# Designing a minibinder for (3R)-hydroxymyristoyl-[acyl-carrier-protein] dehydratase

Target sequence: MKPVELNRSQPETHQLRLQLDVPATLGWFSGHFPTQSILPGVAQLDWVMAYGLELAPGMRFSAIDSVKFQRPIVPGNKLELNLKWEAQRNVLSFSYTLLTEQGEIPASSGKIKLCP

Starting binder: GIKLKDVEIIDNKILKFKVVSPDPKEVFAEAFYFDSAKNRFFPAGKHMTRTVKGKTTFFEIRITLPKEKGDYRLVILALYNNDFEAKWSLDFTV

Co-folded model of the target and the binder:
């Protein structure tokens, strides 16, 4: 279950930048939570893998080195997902930023270790 | 820091675990599967409950085994002050 991709750019061969829309119809929101829909952290990690493997084809998930979830992501949010692949260390770095009328607000960030 | 401990899986339906921390209100957790063949994550279950007693936070979640045959990893991530601090995992085959 993936977000709606609105735009993408690739500033470097090792960097991918996506603008994403988070529709309320995503199955990730089912039961999370009955009083308020909040995107699970695992969904954010799954999207990092889905898009991040474009930078690191043939690589597999190994471990989560770090992750920080500073702000909830909710239906209707627009996001920038920034991905950076460091092939020498097998580290996929990511950041999610909320794109609002008042500016950009950091939401989540982390590093995932991949393996061949 | 925090300590993730006493992980129990009951009848392949209920996952229970504890996190000990200096500040239980800052403790959160997620439980999910990794599908080795697809290289993708998906939720292990729904309706995680969270109860605090002293310095210990008790978590319980109803889980559902993956429907497709394959190799999976059940993962618990424990967070403290919004940072990933502890992990538990179990590899299994359906």
């Amino acid at each position: 279950m993936k977000p709606v991709e609105l735009n993408r750019s690739q500033p470097e061969t090792h960097q991918l930048r996506l603008q994403l829309d988070v529709p309320a119809t995503l199955g990730w929101f089912s039961g999370h939570f009955p009083t308020q829909s909040i995107l699970p952290g695992v969904a954010q990690l799954d999207w990092v893998m889905a898009y991040g493997l474009e930078l690191a084809p043939g690589m597999r998930f190994s471990a989560i080195d770090s992750v920080k979830f500073q702000r909830p992501i909710v239906p209707g949010n627009k996001l920038e997902l920034n991905l950076k692949w460091e092939a020498q260390r097998n580290v996929l770095s990511f950041s999610y930023t909320l794109l609002t009328e008042q500016g950009e607000i950091p939401a989540s960030s982390g590093k995932i270790k991949l393996c061949p | 820091g925090i300590k993730l401990k006493d992980v129990e899986i009951i009848d392949n339906k209920i996952l229970k675990f504890k996190v000990v921390s200096p500040d239980p209100k800052e403790v959160f957790a997620e439980a999910f599967y990794f599908d080795s063949a697809k290289n993708r994550f998906f939720p292990a279950g729904k309706h995680m409950t969270r109860t605090v007693k002293g310095k210990t936070t008790f978590f319980e979640i109803r889980i559902t085994l993956p429907k497709e045959k394959g190799d999976y990893r059940l993962v618990i991530l424990a967070l403290y002050n919004n940072d990933f601090e502890a992990k538990w995992s179990l590899d299994f085959t359906v």

All structures and outcomes here are computed predictions, not measurements, and real binding may differ.

## Step 1

Problem: The starting binder is the first template, the best design so far. Its F34 touches target F61, and its F41 lies against target V42, L45, D46, M49 and F61. Does F34R+F41M reduce affinity?

Solution: Yes, predicted affinity decreases, so the template stays. R34 only grazes target F61, and M41 loses target L45 and M49. Both replacements probably thin the hydrophobic packing.

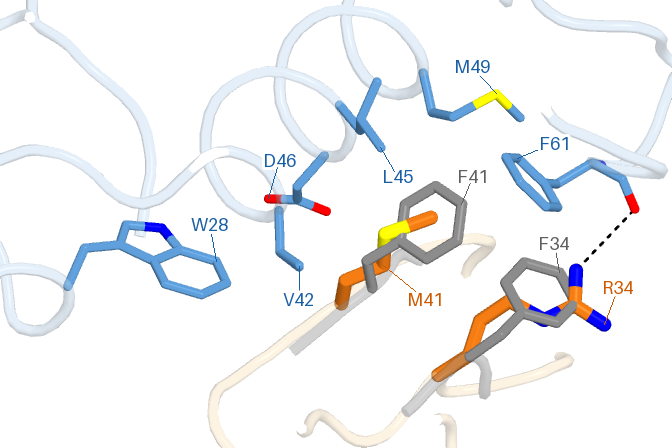
F34R+F41M near target V42, L45, M49 and F61, with old side chains gray, new ones orange and target residues blue. Dashes in these pictures mark polar contacts in a single prediction; some don't hold up in repeat predictions, and the text doesn't count them.

## Step 2

Problem: Binder R40 forms a salt bridge with target D46, while binder K46 brushes target S30. Does R40Y+K46Y favour binding or disfavour it?

Solution: The pair strongly disfavours predicted binding. Y40 hardly reaches target D46. Binder Y46 and H47 gain packing against target S30 and G31, which apparently cannot offset the lost charge pair.

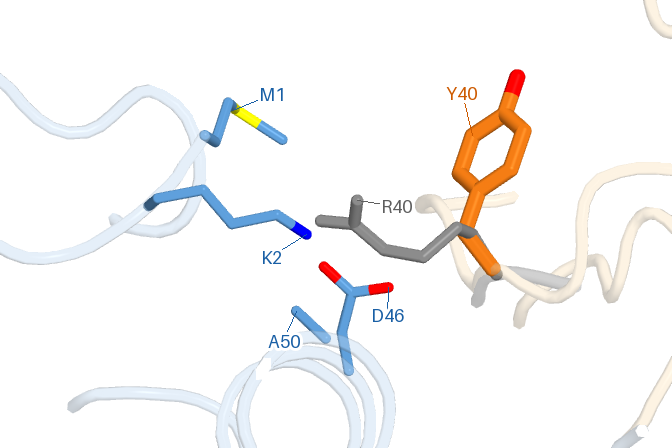
R40Y near target D46 and A50.

## Step 3

Problem: In the binder's loops, K46 skims target S30 and N81 has no stable partner on the target. What happens to affinity with K46N+N81G?

Solution: Predicted affinity holds steady, and the template is unchanged. N46 still skims target S30 and G81 stays unengaged, suggesting that these side chains contribute little here.

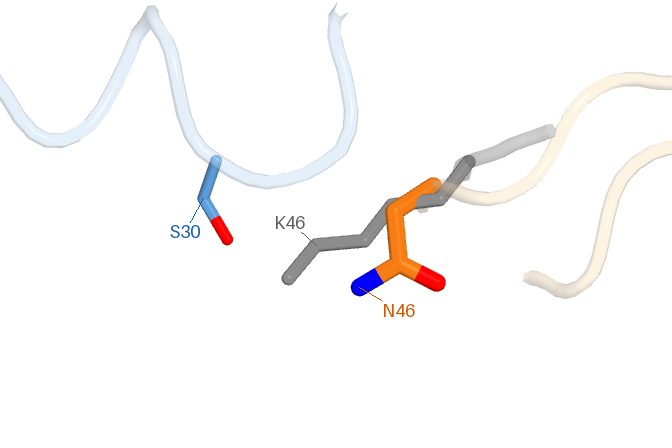
K46N beside target S30.

## Step 4

Problem: Binder A37 grazes target R60, and binder F41 spans the target's V42–M49 helix and F61. Imagine the template with only A37W+F41N changed. How would affinity compare?

Solution: It is predicted to be far lower. No reliable bound arrangement emerges, so contacts cannot explain the result. Polar asparagine plausibly suits the greasy patch poorly, though the bulky tryptophan may also interfere.

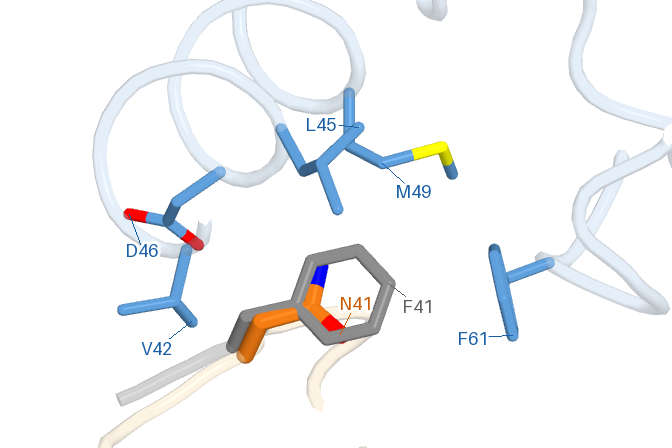
F41N with target V42, L45, M49 and F61.

## Step 5

Problem: Binder F41 also makes a backbone hydrogen bond to target D46, while binder K87 lightly touches target A63. Might F41W+K87Y make a weaker binder?

Solution: Yes, modelled binding is weaker. W41 meets target L45, F61 and I64 without that bond, and Y87 reaches target F69. The binder shifts, gaining some contacts, but its N39, R40 and L79 lose packing. Tryptophan may be too large for the original fit.

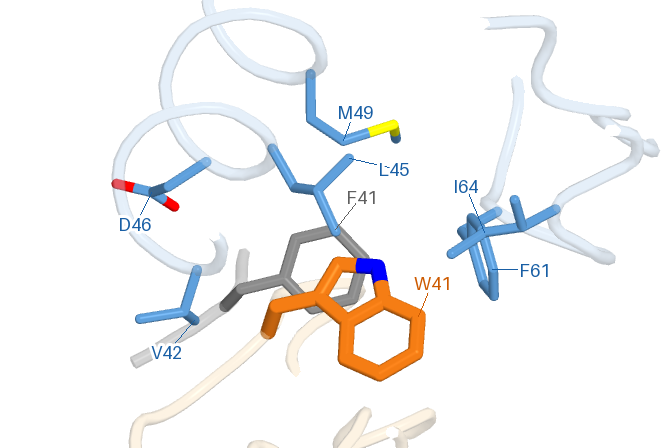
F41W among target L45, D46, F61 and I64.

## Step 6

Problem: Binder E30, on a strand, hydrogen-bonds to the backbone of target G41 and V42, and binder F41 covers the hydrophobic patch nearby. Does E30I+F41I reduce affinity?

Solution: Yes, computed affinity decreases. I30 makes only faint contacts, I41 loses target V42, and binder R40 loses packing against target D46. Isoleucine cannot accept side-chain hydrogen bonds as glutamate does, which probably contributes.

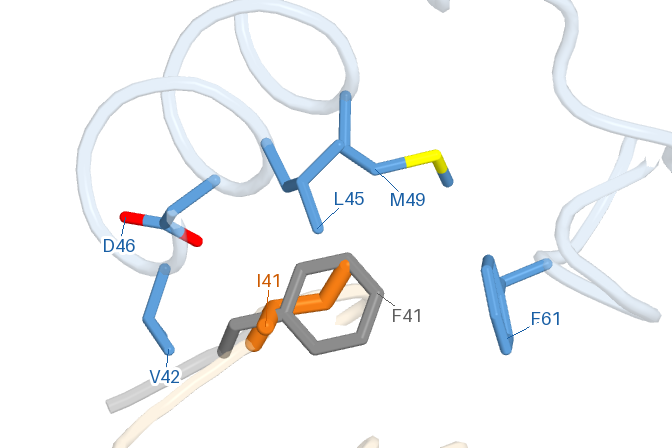
F41I near target V42, L45, D46 and F61.

## Step 7

Problem: Binder E30 rests against target P40 and G41. Binder loop residue N82 touches target F69 and pairs with its backbone. Does E30N+N82W favour binding or disfavour it?

Solution: It heavily disfavours binding in the prediction. W82 preserves both interactions with target F69, but N30 has no lasting contact. The likelier cause is that shorter, neutral asparagine cannot engage the start of the target helix.

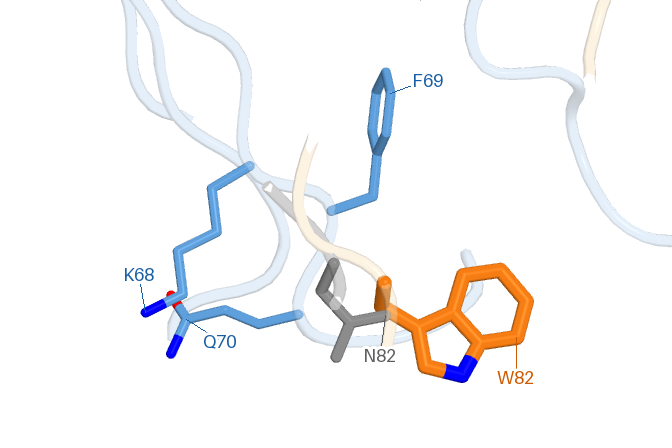
N82W beside target K68, F69 and Q70.

## Step 8

Problem: Binder F41 reaches across to target M49 and F61, and binder N82 bonds to target F69. What happens to affinity when F41V+N82V is introduced?

Solution: Predicted affinity falls. V41 misses target M49 and F61, presumably because valine is too short. V82 touches target Q70 but loses the backbone bond, so either replacement could be costly.

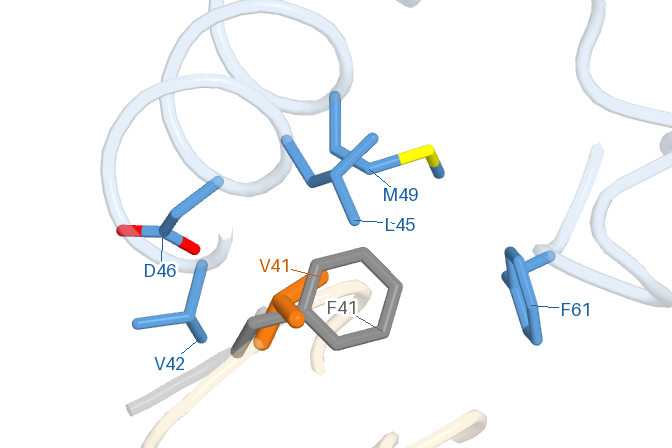
F41V with target V42, L45, M49 and F61.

## Step 9

Problem: Binder R40 pairs with target D46, while binder R73 grazes target F61 and S62. How would a version differing only by R40A+R73M compare?

Solution: Its expected affinity is lower than the template's. M73 settles against target F61, but A40 cannot form the salt bridge. As in step 2, losing that interaction is the likely cost.

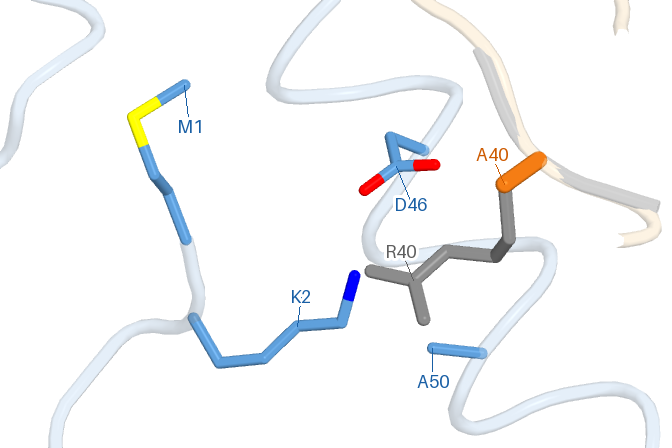
R40A near target D46 and A50.

## Step 10

Problem: Binder N39 touches target L53 and R60 and hydrogen-bonds to the backbone of target M59 and F61. Binder N82 leans on target F69. Might N39Q+N82G weaken binding?

Solution: No, predicted binding is stronger, and this design becomes the template. Q39 retains its partners except target M59, and G82 keeps only the backbone bond. Binder R40 and H47 gain target A50 and G31 respectively, and binder N81 gains a backbone bond to target K68. The benefit may lie in these wider adjustments, with neither replacement isolated.

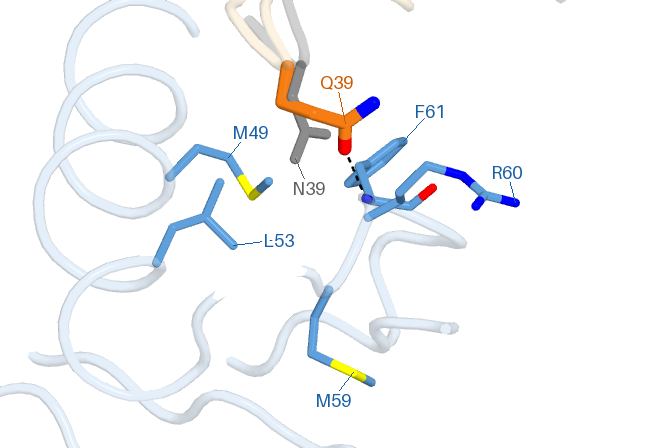
N39Q among target L53, M59, R60 and F61.

## Step 11

Problem: The new template's R40 contacts target D46 and A50, and its G82 pairs with the backbone of target F69. Does R40K+G82K reduce affinity?

Solution: Yes, predicted affinity decreases sharply. K40 keeps the salt bridge but loses the packing. K82 adds contacts with target Q70, while binder N81 loses its bond to target K68. Charge alone may be insufficient at binder position 40, although G82K could share the blame.

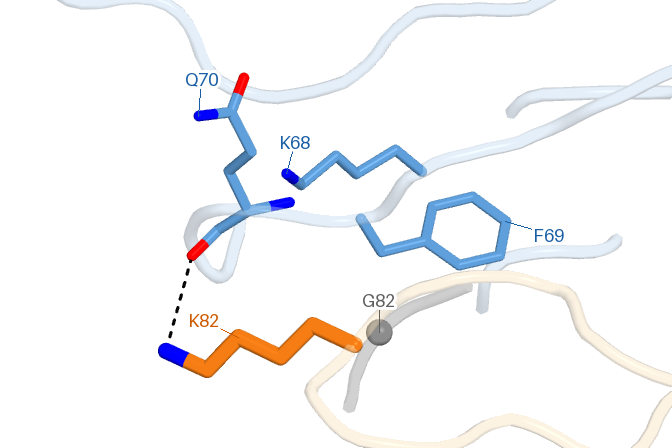
G82K beside target K68, F69 and Q70.

## Step 12

Problem: Binder strand residue F32 touches target V42, and binder K87 brushes target A63. Does F32D+K87R favour binding or disfavour it?

Solution: Neither, the prediction suggests, so the template stays. D32 still meets target V42, and R87 grazes target I64. Binder F84 gains packing but loses its backbone bond to target V67, and binder F41 loses target M49. Gains and losses may cancel.

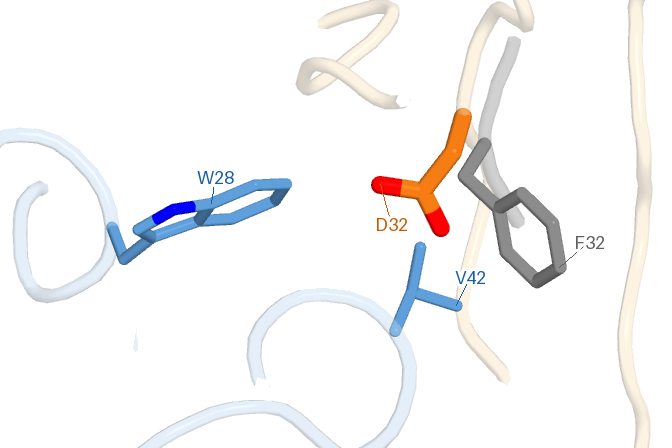
F32D near target W28 and V42.

## Step 13

Problem: Binder R40 bridges to target D46, and binder strand residue L77 sits against target I64. What happens to affinity with R40H+L77W?

Solution: Modelled affinity falls. W77 reaches target L45, I64 and F69, but the binder shifts and H40 loses the salt bridge. The extra hydrophobic contact apparently fails to compensate.

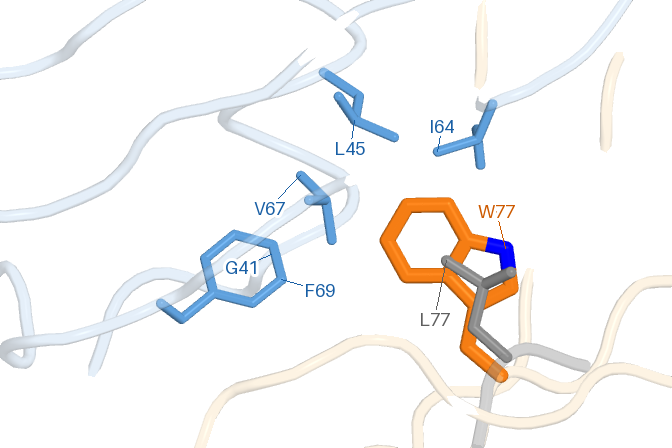
L77W among target L45, I64 and F69.

## Step 14

Problem: Binder F41 contacts both the target helix and target F61, while binder R73 skims target S62. Imagine changing only F41Y+R73H. How would affinity compare?

Solution: It is predicted to be much lower. Y41 keeps the helix contacts but loses target F61, and H73 has no stable partner. Contacts with target K68 also thin. Tyrosine's hydroxyl may be unwelcome in this largely nonpolar site.

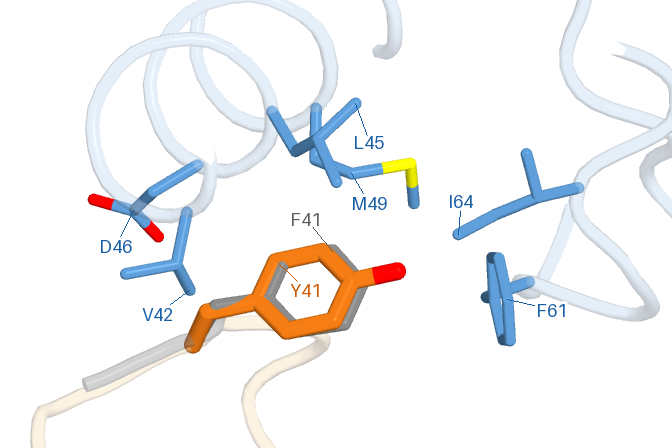
F41Y near target L45, M49, F61 and I64.

## Step 15

Problem: Binder E30 bonds to the backbone of target G41 and V42, and binder K87 just reaches target A63. Would E30F+K87W make a weaker binder?

Solution: Yes, a far weaker one by prediction. F30 touches target F69 instead, and W87 remains marginal. Glutamate probably matters because its carboxylate suits the exposed backbone NH groups at the start of a helix.

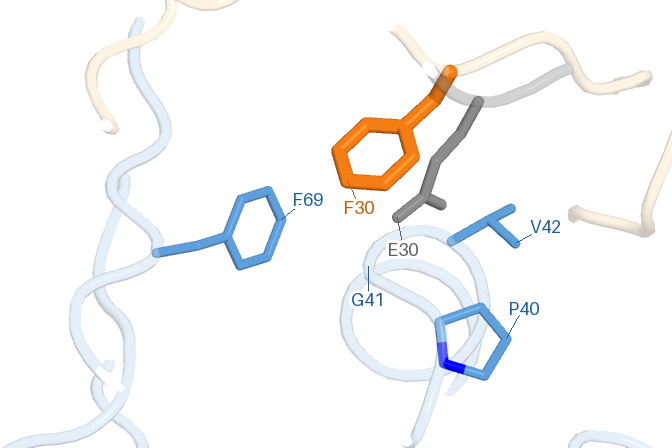
E30F with target P40, G41, V42 and F69.

## Step 16

Problem: Binder F41 covers the patch around target L45 and M49, and in this template K46 hydrogen-bonds to target S30. Does F41H+K46Y reduce affinity?

Solution: Yes, computed affinity drops greatly. H41 loses target L45 and M49, and Y46 trades the hydrogen bond for packing. Histidine's smaller, more polar ring seems a poor substitute for phenylalanine, though both replacements may contribute.

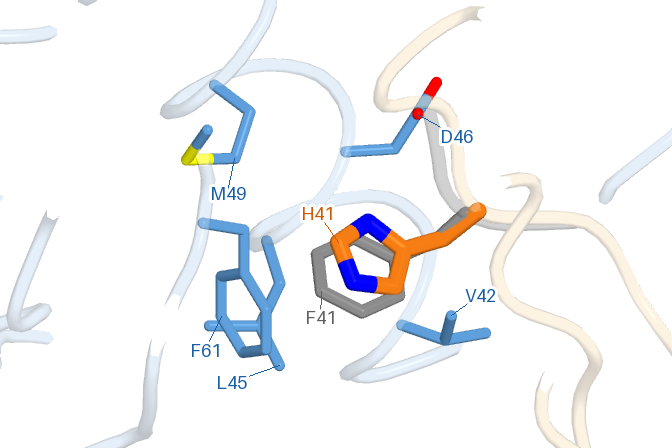
F41H among target V42, L45, M49 and F61.

## Step 17

Problem: Binder G82 and F84 pair with the backbone of target F69 and V67 respectively, and F84 also touches target I64. Does G82N+F84L favour binding or disfavour it?

Solution: It favours predicted binding, and both replacements enter the template. The two backbone bonds persist, N82 regains packing against target F69, and L84 contacts target I64, S66 and V67. Binder R73 and K87 gain hydrogen bonds to the backbone of target S62 and I64, though binder N81 loses its bond. The smaller leucine may let the strands fit more closely, but its effect is not isolated.

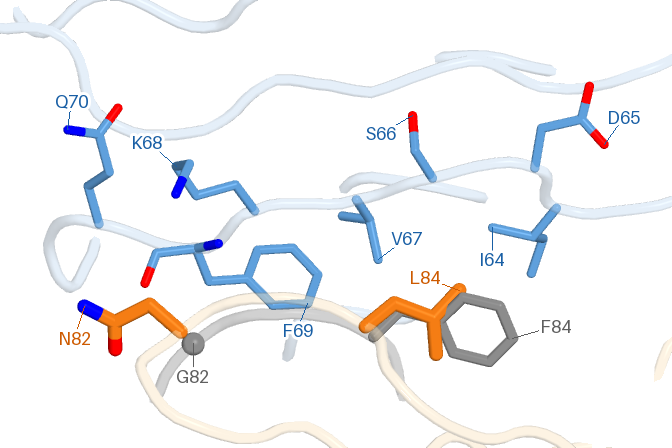
G82N+F84L along target I64, S66, V67 and F69.

## Step 18

Problem: Binder F32 now touches target V42 and I64, and binder D83 forms a salt bridge with target K68. What happens to affinity with F32W+D83E?

Solution: Predicted affinity falls steeply, so the template stays. W32 gains target W28 and P40 but leaves target I64. E83 touches target K68 without the salt bridge, and binder N82 loses packing against target F69. Both larger side chains may upset the local geometry despite their similar chemistry.

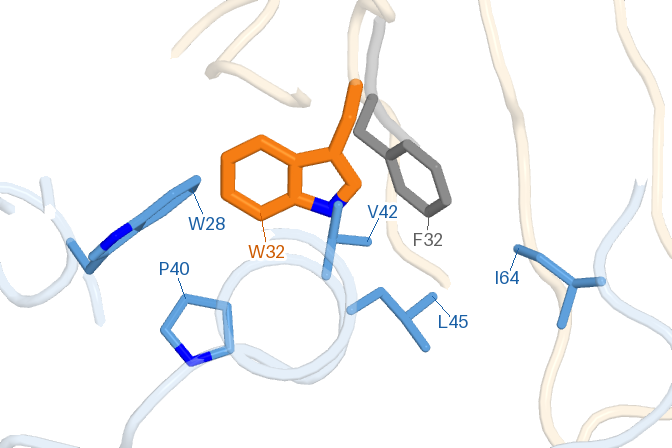
F32W near target W28, P40, V42 and I64.

## What this target wants from a binder

The best design comes from step 17. It differs from the start by N39Q+F84L and is predicted to bind far better.

Final binder: GIKLKDVEIIDNKILKFKVVSPDPKEVFAEAFYFDSAKQRFFPAGKHMTRTVKGKTTFFEIRITLPKEKGDYRLVILALYNNDLEAKWSLDFTV

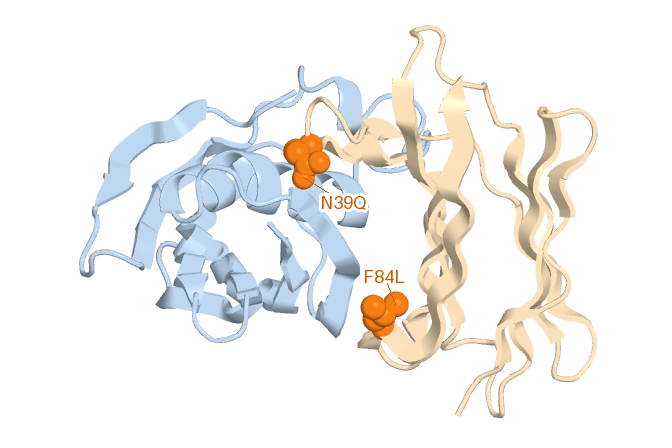
The final complex, with the target pale blue, the binder pale orange and the side chains changed by N39Q+F84L as orange spheres.

The predictions favour three binder anchors on the target helix: glutamate at 30 for the backbone of target G41 and V42, arginine at 40 for both charge pairing and packing with target D46, and phenylalanine at 41 for target V42, L45, M49 and F61. Beside them, glutamine at 39 bonds to the backbone of target F61.

Along the target's I64–F69 strand, they favour backbone pairing through binder N82 and L84, hydrophobic support from binder L77 and L79, and aspartate at 83 for target K68. Binder positions 32, 46, 81 and 87 tolerate at least some change.

The predictions argue against smaller, larger or more polar side chains at binder position 41, and against giving up the hydrogen bonds at 30 or the salt bridges at 40 and 83 for extra packing. Because replacements come in pairs, each single-position preference remains an inference.